Client: The site on this target, a LytTR family transcriptional regulator from Bacillota, combines an exposed strand edge with oily side chains near the end of a helix. How can a minibinder satisfy the backbone's hydrogen-bonding groups while covering that greasy surface?

The target sequence is: MKLEVKINDNNKEPLVTIETSKITDEISKLINYINSVKIDLLIGNYGDQLEVIKEDDIVKIIAQDKKVYVITEKKTLTVKLALYEMEQRLNHFFVRISNSEIINAKKIKNIDMSFRGKICLTLSNNECSYCSRRYVKKIKEILGL

The starting binder, of 73 residues, is: QDAIEQLLASARRLMPDAESEIITVRKLPDGNLRVTIRGRDKDGDQLIIRGLLKREGDDDYVIRSIDFEEIKN

Structure prediction before any mutation:
Amino acid sequence: MKLEVKINDNNKEPLVTIETSKITDEISKLINYINSVKIDLLIGNYGDQLEVIKEDDIVKIIAQDKKVYVITEKKTLTVKLALYEMEQRLNHFFVRISNSEIINAKKIKNIDMSFRGKICLTLSNNECSYCSRRYVKKIKEILGL
Amino acid sequence: QDAIEQLLASARRLMPDAESEIITVRKLPDGNLRVTIRGRDKDGDQLIIRGLLKREGDDDYVIRSIDFEEIKN
């Protein structure tokens, strides 16, 4: 079996191509494994209910009182993941801005840089967040500043 | 100059699929600049970035604030 990997900037999703003369048992197992690669669902608790959290709805994520809260445009949910696990799981627009807070850079309405060494962020839900000096480099990198 | 280039880089980072970009620079009465960058993708969605650039010296500007607005088609 030959394996070829092509990196193409125009591809938004992985493409798997299997060229074979027959669908053998081995190839069928491979197809089943590829088909079982799941959409990674983020699930949170809202009261007693479980809800799917869409990444595009997330405004910010905070760690408080040993719980991790996901604040969306509409509501606040809890998740069983640690803040660093959320950071690893979410796309690159989710930026750690303190020891306890991750924000979605796509939800920034305003950045105020008037304060020396600090960045004040106003998010789409009108909440304000402060990026401490330690984290300023990363958020500037993500925003191209 | 560096501040306007930073705003443009930010626009391209946030909307890499933009088909067009319009840059407007307005000099304010106090000598500061208001820079507006409007990006538009193929679906007609827009990203508008509005920077306030404070004058720090001759031809030397720093970004004081940035407003971001997304318009869905």

Consultant: The starting design lays its fourth strand alongside target residues Lys109 to Met113, while its first helix meets target Phe93 and the tail from Glu141 to Leu145. All structures and binding effects here come from computation, not from laboratory measurement. Each mutant is compared with the parent sequence, meaning the best design so far.

Client: True or false: F68T in the binder strengthens binding.

Consultant: False; predicted binding gets weaker. Phe68, on the fourth strand, lies against target Ile108, Lys109 and Ile111. Threonine keeps the backbone hydrogen bond to Lys109 and adds one to the backbone of Ile108, but gives up the ring's packing. The polar gain apparently cannot replace that hydrophobic cover.

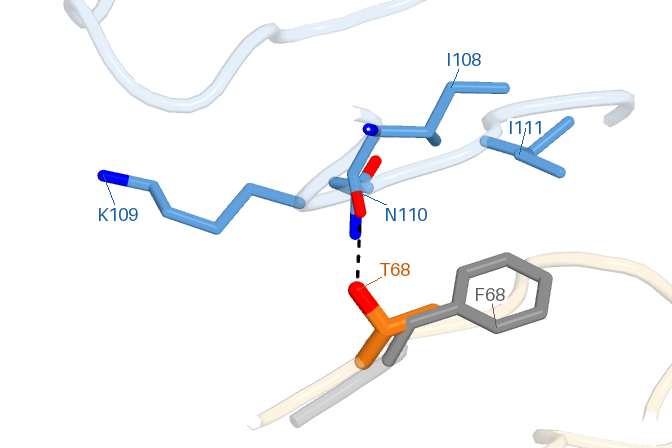
F68T beside target Ile108, Lys109 and Ile111, with the old side chain gray, the new one orange and target residues blue. The close-ups each come from a single predicted structure, whose polar contacts are dashed; a bond that most other predictions lack is treated as absent in the text.

Client: Classify Q6Y as affinity-enhancing, affinity-reducing or neutral.

Consultant: Strongly affinity-reducing, by prediction. Gln6, in the first helix, rests against target Leu145. With tyrosine the binder cannot be placed reliably, so there are no new contacts to interpret. A rigid ring may fit poorly here.

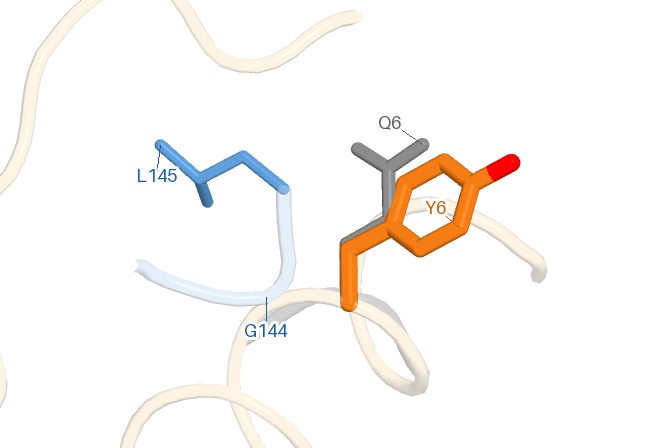
Q6Y near target Gly144 and Leu145.

Client: Should L14F go into the affinity-maturation round?

Consultant: It is optional; predicted binding seems unaffected. Leu14, in the same helix, touches target Phe93 and Leu143. Phenylalanine retains both and also reaches Ala105 and Lys106. Either hydrophobic side chain seems adequate, and the parent sequence keeps leucine.

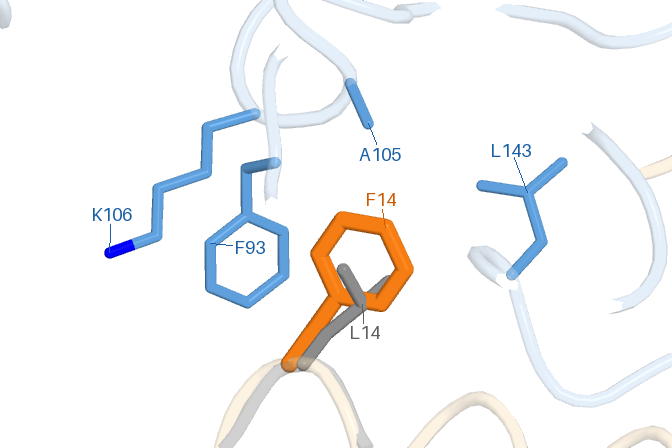
L14F among target Phe93, Ala105, Lys106 and Leu143.

Client: Does R64K tend to improve or spoil binding?

Consultant: It is predicted to do neither. Binder Arg64 pairs with target Met113 through the backbone, and lysine does the same. A main-chain bond can survive a change of side chain, which probably explains the tolerance. Arginine stays.

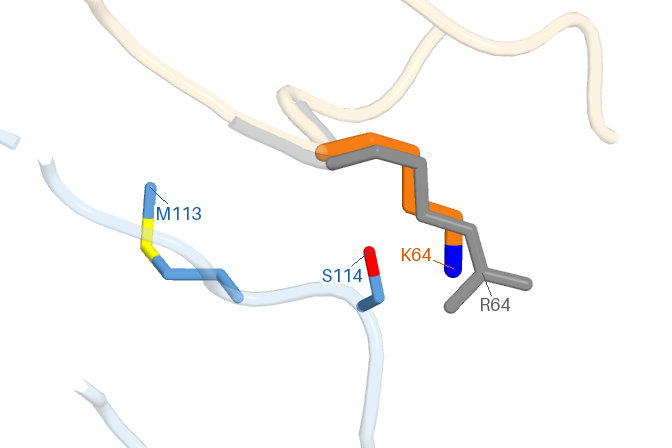
R64K near target Met113 and Ser114.

Client: True or false: I63V strengthens binding.

Consultant: False; computed binding is essentially unchanged. Ile63, on the fourth strand, leans on target Met113, and valine still reaches it despite having one carbon fewer. Both are branched, nonpolar residues suited to a strand. Isoleucine stays.

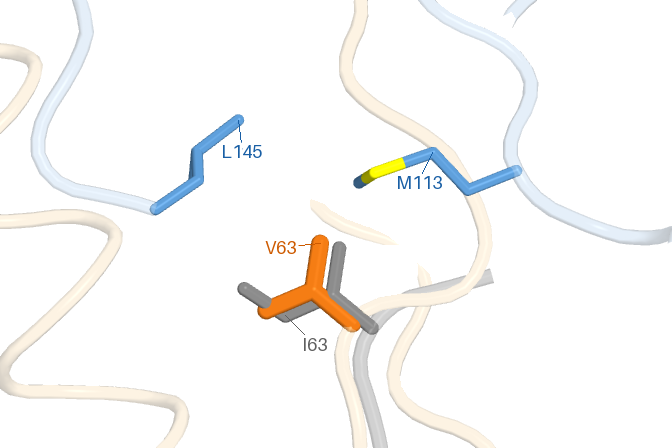
I63V near target Met113 and Leu145.

Client: How would you classify A9N?

Consultant: Affinity-enhancing, as modelled. Ala9, in the first helix, only grazes target Leu143 and Gly144. The longer asparagine settles against Gly144, and elsewhere binder Arg64 gains a hydrogen bond to target Ser114. Glycine leaves its backbone exposed, which may suit a polar neighbor, though either contact could account for the gain. A9N joins the parent sequence.

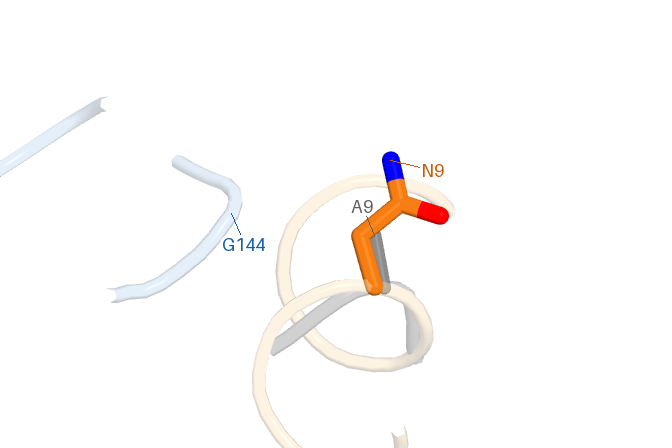
A9N beside target Gly144.

Client: Should E70Y go into the maturation round?

Consultant: Yes; it is predicted to boost binding. Glu70, further along the fourth strand, has no lasting contact with the target, while tyrosine brushes target Lys106. A ring can lie along the hydrocarbon part of a lysine, but so light a touch does not fully explain the improvement. E70Y is carried forward alongside A9N.

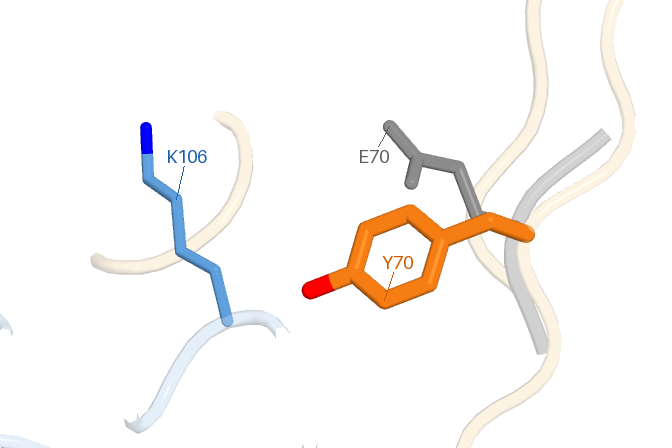
E70Y beside target Lys106.

Client: Does I66F improve or spoil binding?

Consultant: It spoils predicted binding badly. Ile66, in the middle of the pairing strand, hydrogen-bonds through its backbone to target Asn110 and Ile111, and its side chain meets Leu145. Phenylalanine keeps all this and adds packing with Ile111, while binder Ser65 comes against target Asp112. These contacts do not explain the loss; perhaps the ring is awkward to accommodate between the chains.

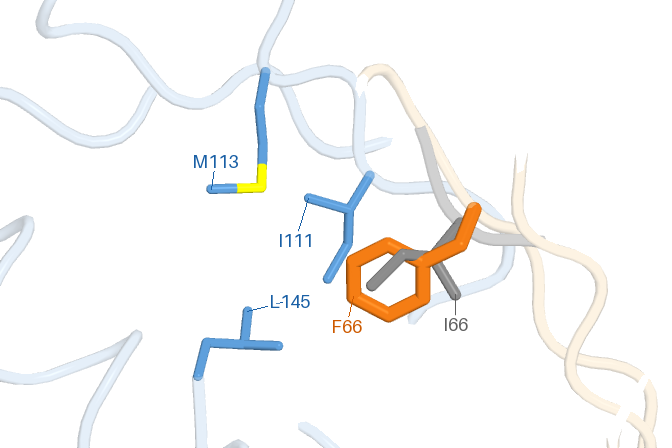
I66F among target Ile111, Met113 and Leu145.

Client: True or false: S10L strengthens binding.

Consultant: False; modelled binding gets weaker. Ser10, in the first helix, hydrogen-bonds to the backbone of target Leu143. Leucine trades that bond for nonpolar contact with Leu143 and Leu145. Nearby, binder Arg13 gains contact with Leu143, while binder Leu14 shifts from Leu143 toward target Ala105. The extra packing apparently fails to repay the lost hydroxyl.

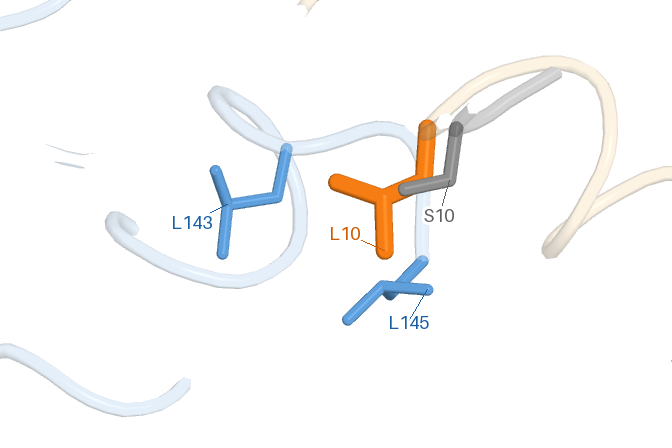
S10L beside target Leu143 and Leu145.

Client: Is I66A affinity-enhancing, affinity-reducing or neutral?

Consultant: Neutral, by prediction. Alanine loses isoleucine's contact with target Leu145 but preserves the backbone bonds to Asn110 and Ile111, and binder Ser65 again meets target Asp112. Shrinking this side chain costs far less than introducing a ring, suggesting that its packing is dispensable. The parent sequence keeps isoleucine.

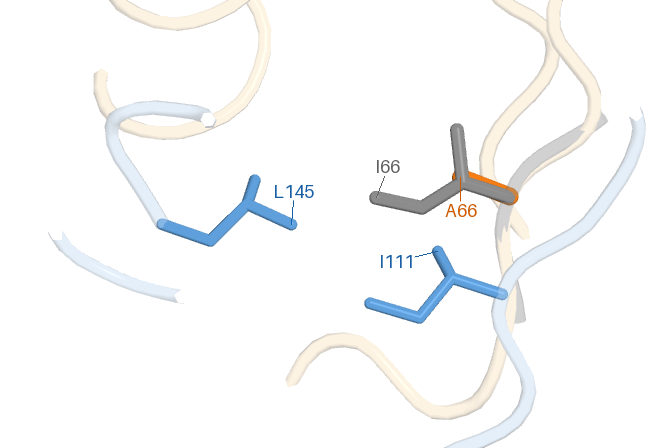
I66A near target Ile111 and Leu145.

Client: Does I66M belong in the maturation round?

Consultant: It is optional; computed binding seems unaffected. Methionine reproduces isoleucine's backbone bonds and its contact with target Leu145, and binder Ser10 gains a main-chain bond to target Leu143. A flexible nonpolar chain may adapt where a ring cannot, but it offers no reason to switch.

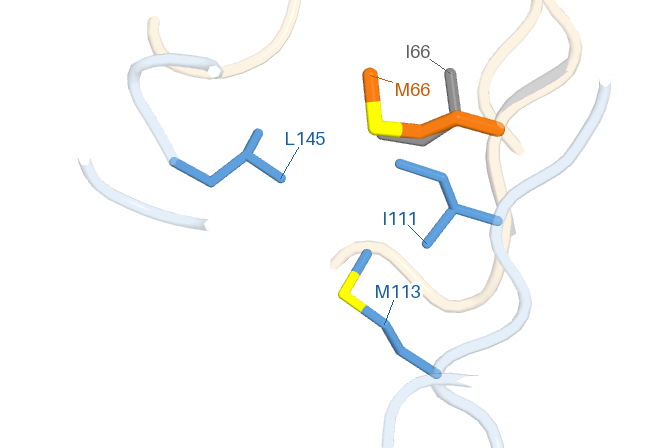
I66M among target Ile111, Met113 and Leu145.

Client: Does S10T tend to improve or spoil binding?

Consultant: Neither, in the predictions. Threonine keeps serine's hydrogen bond to the backbone of target Leu143, adding packing and a main-chain bond with that residue. Set beside S10L, this suggests that a small side chain bearing a hydroxyl is what counts. Serine stays.

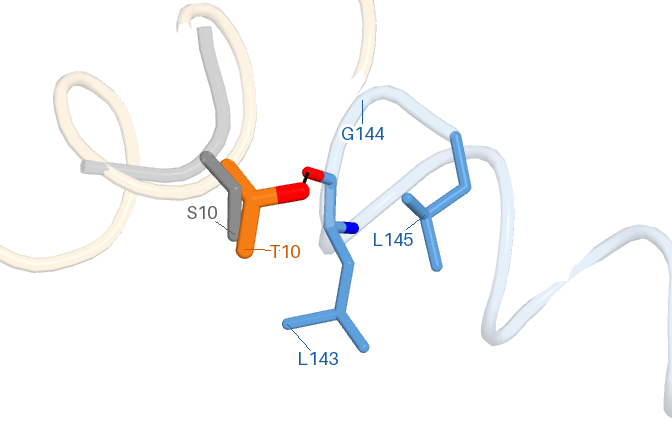
S10T near target Leu143, Gly144 and Leu145.

Client: True or false: R13H together with I66Y strengthens binding.

Consultant: False; predicted binding gets much weaker. In the parent sequence, Arg13 of the first helix bonds to the backbone of target Glu141 and lies against Gly144, while Ile66 pairs with the target strand. The mutant has no trustworthy bound arrangement. Histidine has less reach than arginine, and tyrosine recalls the unfavorable ring of I66F, but their effects cannot be separated.

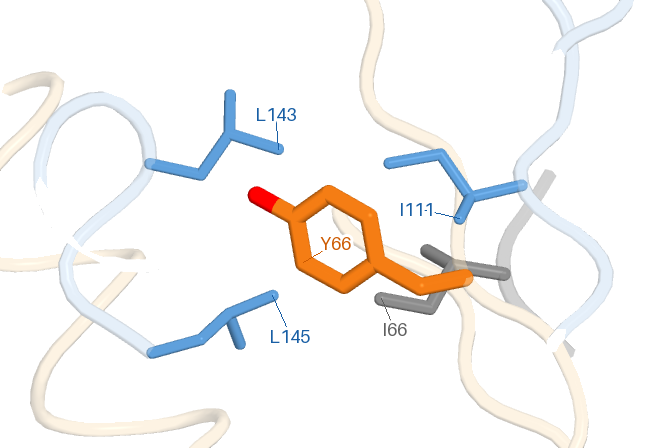
I66Y near target Ile111, Leu143 and Leu145.

Client: Classify the mutant carrying R13E and R64K.

Consultant: Affinity-reducing, as computed. Glu13 touches target Leu143 but loses arginine's bond to Glu141 and its contact with Gly144. Lys64 keeps the pairing with target Met113 but lets go of Ser114. R13E is the likelier cause, since a carboxylate cannot donate to a backbone carbonyl and R64K alone is neutral. That comparison, however, uses an earlier parent sequence without the Ser114 contact.

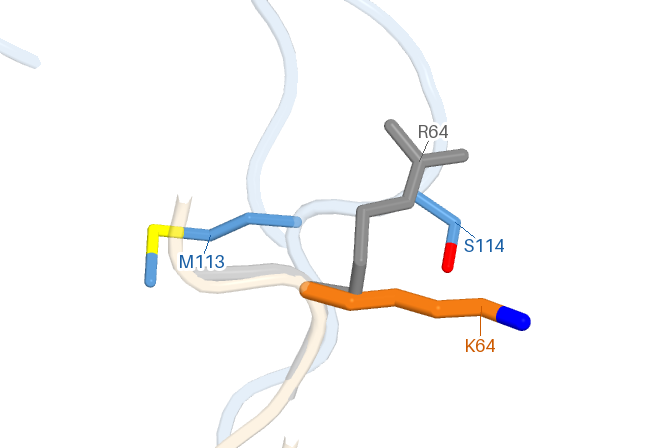
R64K near target Met113 and Ser114.

Client: Should Q6L plus I66Q go into the maturation round?

Consultant: No; the pair is predicted to undermine binding severely. Leu6 touches target Leu145 as glutamine does. Gln66 keeps the backbone bonds but loses Leu145, while binder Ser10 gains a main-chain bond to target Leu143 and binder Leu14 reaches target Lys106. Alanine at position 66 loses Leu145 without penalty, so that alone is a poor explanation. A polar amide in oily surroundings may be costly, though Q6L could also contribute.

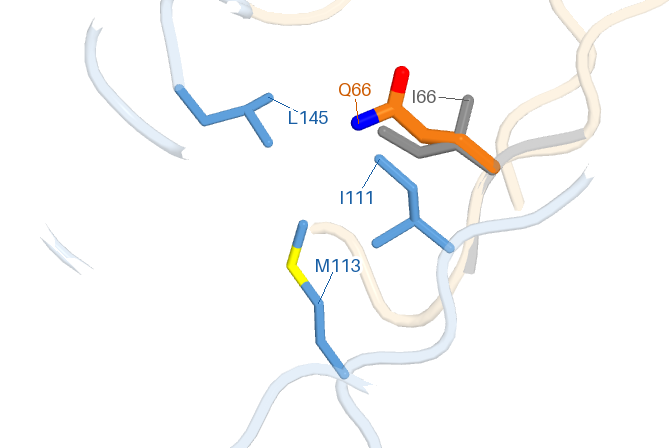
I66Q among target Ile111, Met113 and Leu145.

Client: Do Q6E and R64E together improve or spoil binding?

Consultant: They are expected to spoil it. Glu6 still touches target Leu145. Glu64 retains arginine's contacts with target Met113 and Ser114, even adding a backbone bond to Ser114, so the contacts leave the decline unexplained. Added negative charge near target Asp112 or the end of the target chain might be unfavorable, but neither substitution is isolated.

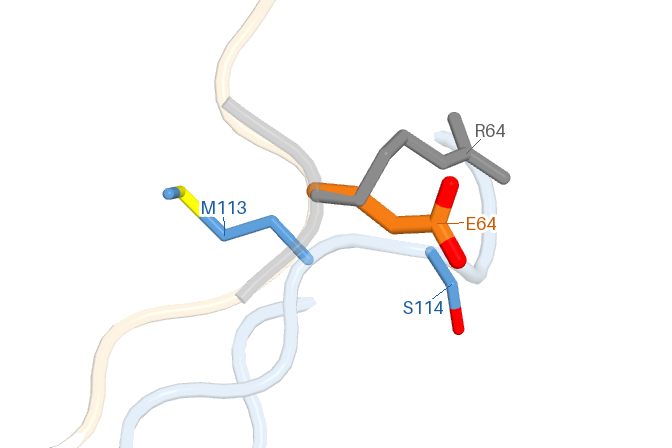
R64E near target Met113 and Ser114.

Client: True or false: G39A with S65T strengthens binding.

Consultant: True, predicted binding improves. Position 39, on the binder's second strand, has no persistent target contact as glycine or alanine. On the fourth strand, Ser65 only skims target Ile111 and Asp112, whereas threonine sits against Asp112. Binder Arg13 also gains contact with target Leu143, and binder Leu14 with target Ala105. Threonine favors strands and alanine restricts a flexible backbone, so either could help steady the fold. Both enter the parent sequence.

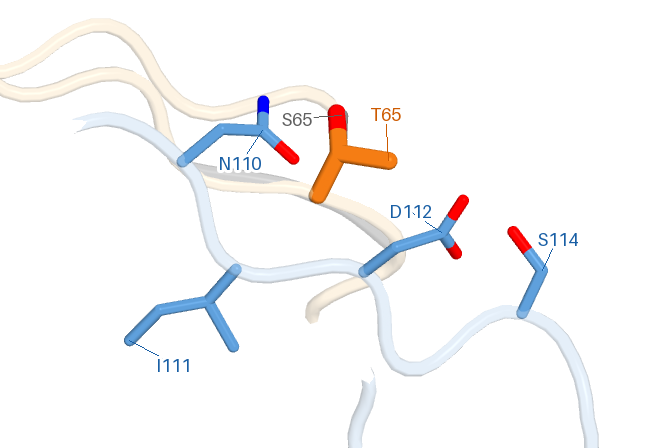
S65T near target Asn110, Ile111, Asp112 and Ser114.

Client: How would you classify D67N?

Consultant: Neutral, as modelled. Asp67, on the pairing strand, hydrogen-bonds to target Asn110. Asparagine bonds to the backbone of Lys109 instead, and binder Ile66 loses its own bond to Asn110. The polar contacts appear able to rearrange without needing a negative charge. Aspartate stays.

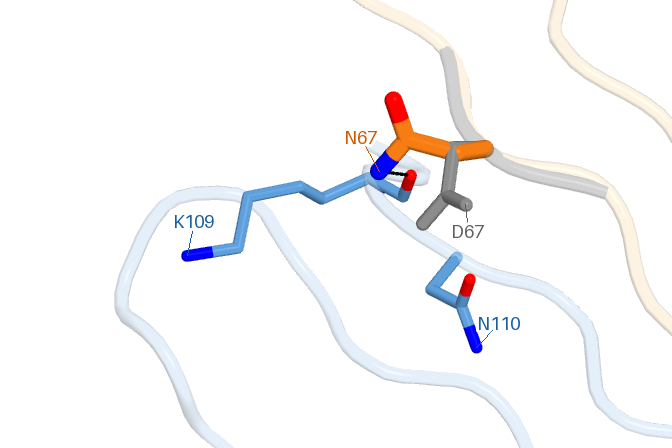
D67N beside target Lys109 and Asn110.

Client: Should Q6R go into the maturation round?

Consultant: It is optional; predicted binding seems unaffected, so glutamine stays. Arginine lies against target Leu145 just as glutamine does. Both have a flexible stem and a polar tip, which may let them cover the leucine while reaching water in a way that tyrosine's ring cannot.

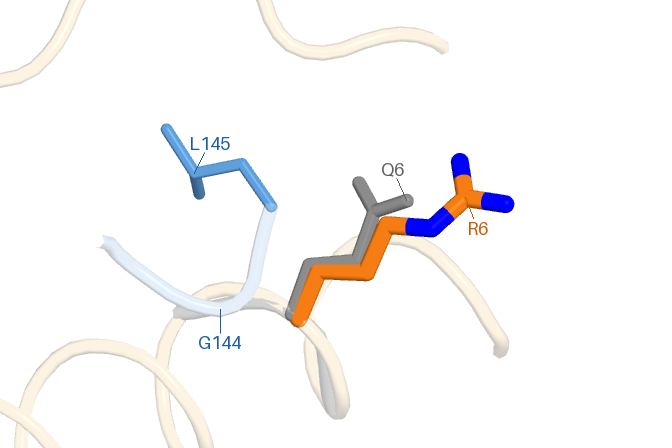
Q6R near target Gly144 and Leu145.

Client: Which design comes out best overall?

Consultant: The one carrying A9N, G39A, S65T and E70Y. It is predicted to bind far better than the starting design, with a confidently modelled interface in which binder Tyr70 now rests against target Lys106.

Its sequence is: QDAIEQLLNSARRLMPDAESEIITVRKLPDGNLRVTIRARDKDGDQLIIRGLLKREGDDDYVIRTIDFEYIKN

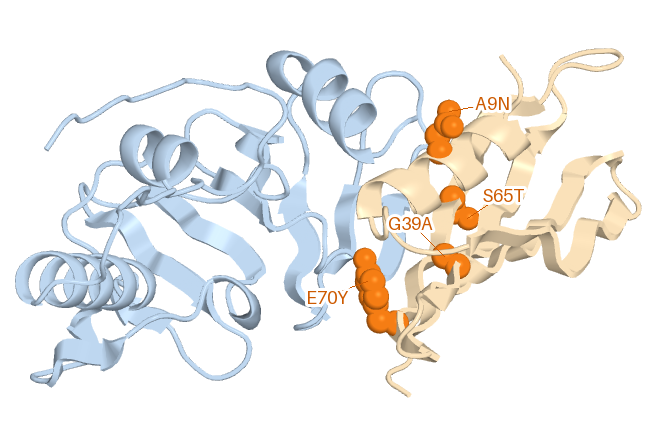
The final complex, with the target pale blue, the binder pale orange and side chains that differ from the start shown as orange spheres.

Client: So what does this target want from a binder?

Consultant: The predictions favor a strand that pairs through binder positions 64, 66 and 68 with target Met113, Ile111 and Lys109. Along it, they favor phenylalanine at 68 to cover target Ile108 and Ile111, a branched nonpolar residue at 63 against Met113, and isoleucine, methionine or alanine at 66. Position 67 accepts aspartate or asparagine. Tyrosine at 70 is favored, as is threonine at 65 in combination with alanine at 39.

On the helix, they favor side chains suited to the exposed backbone of the target's tail: asparagine at 9, serine or threonine at 10, and arginine at 13. Leucine or phenylalanine at 14 covers target Phe93 and Leu143, and glutamine or arginine at 6 meets Leu145.

They argue against aromatic rings at 6 or 66, threonine at 68 and leucine at 10. Replacing Arg13, putting glutamine at 66, and introducing leucine at 6 or glutamate at 6 or 64 also look risky, although that evidence comes only from paired substitutions. Throughout, extra contacts alone are no guarantee of better predicted binding.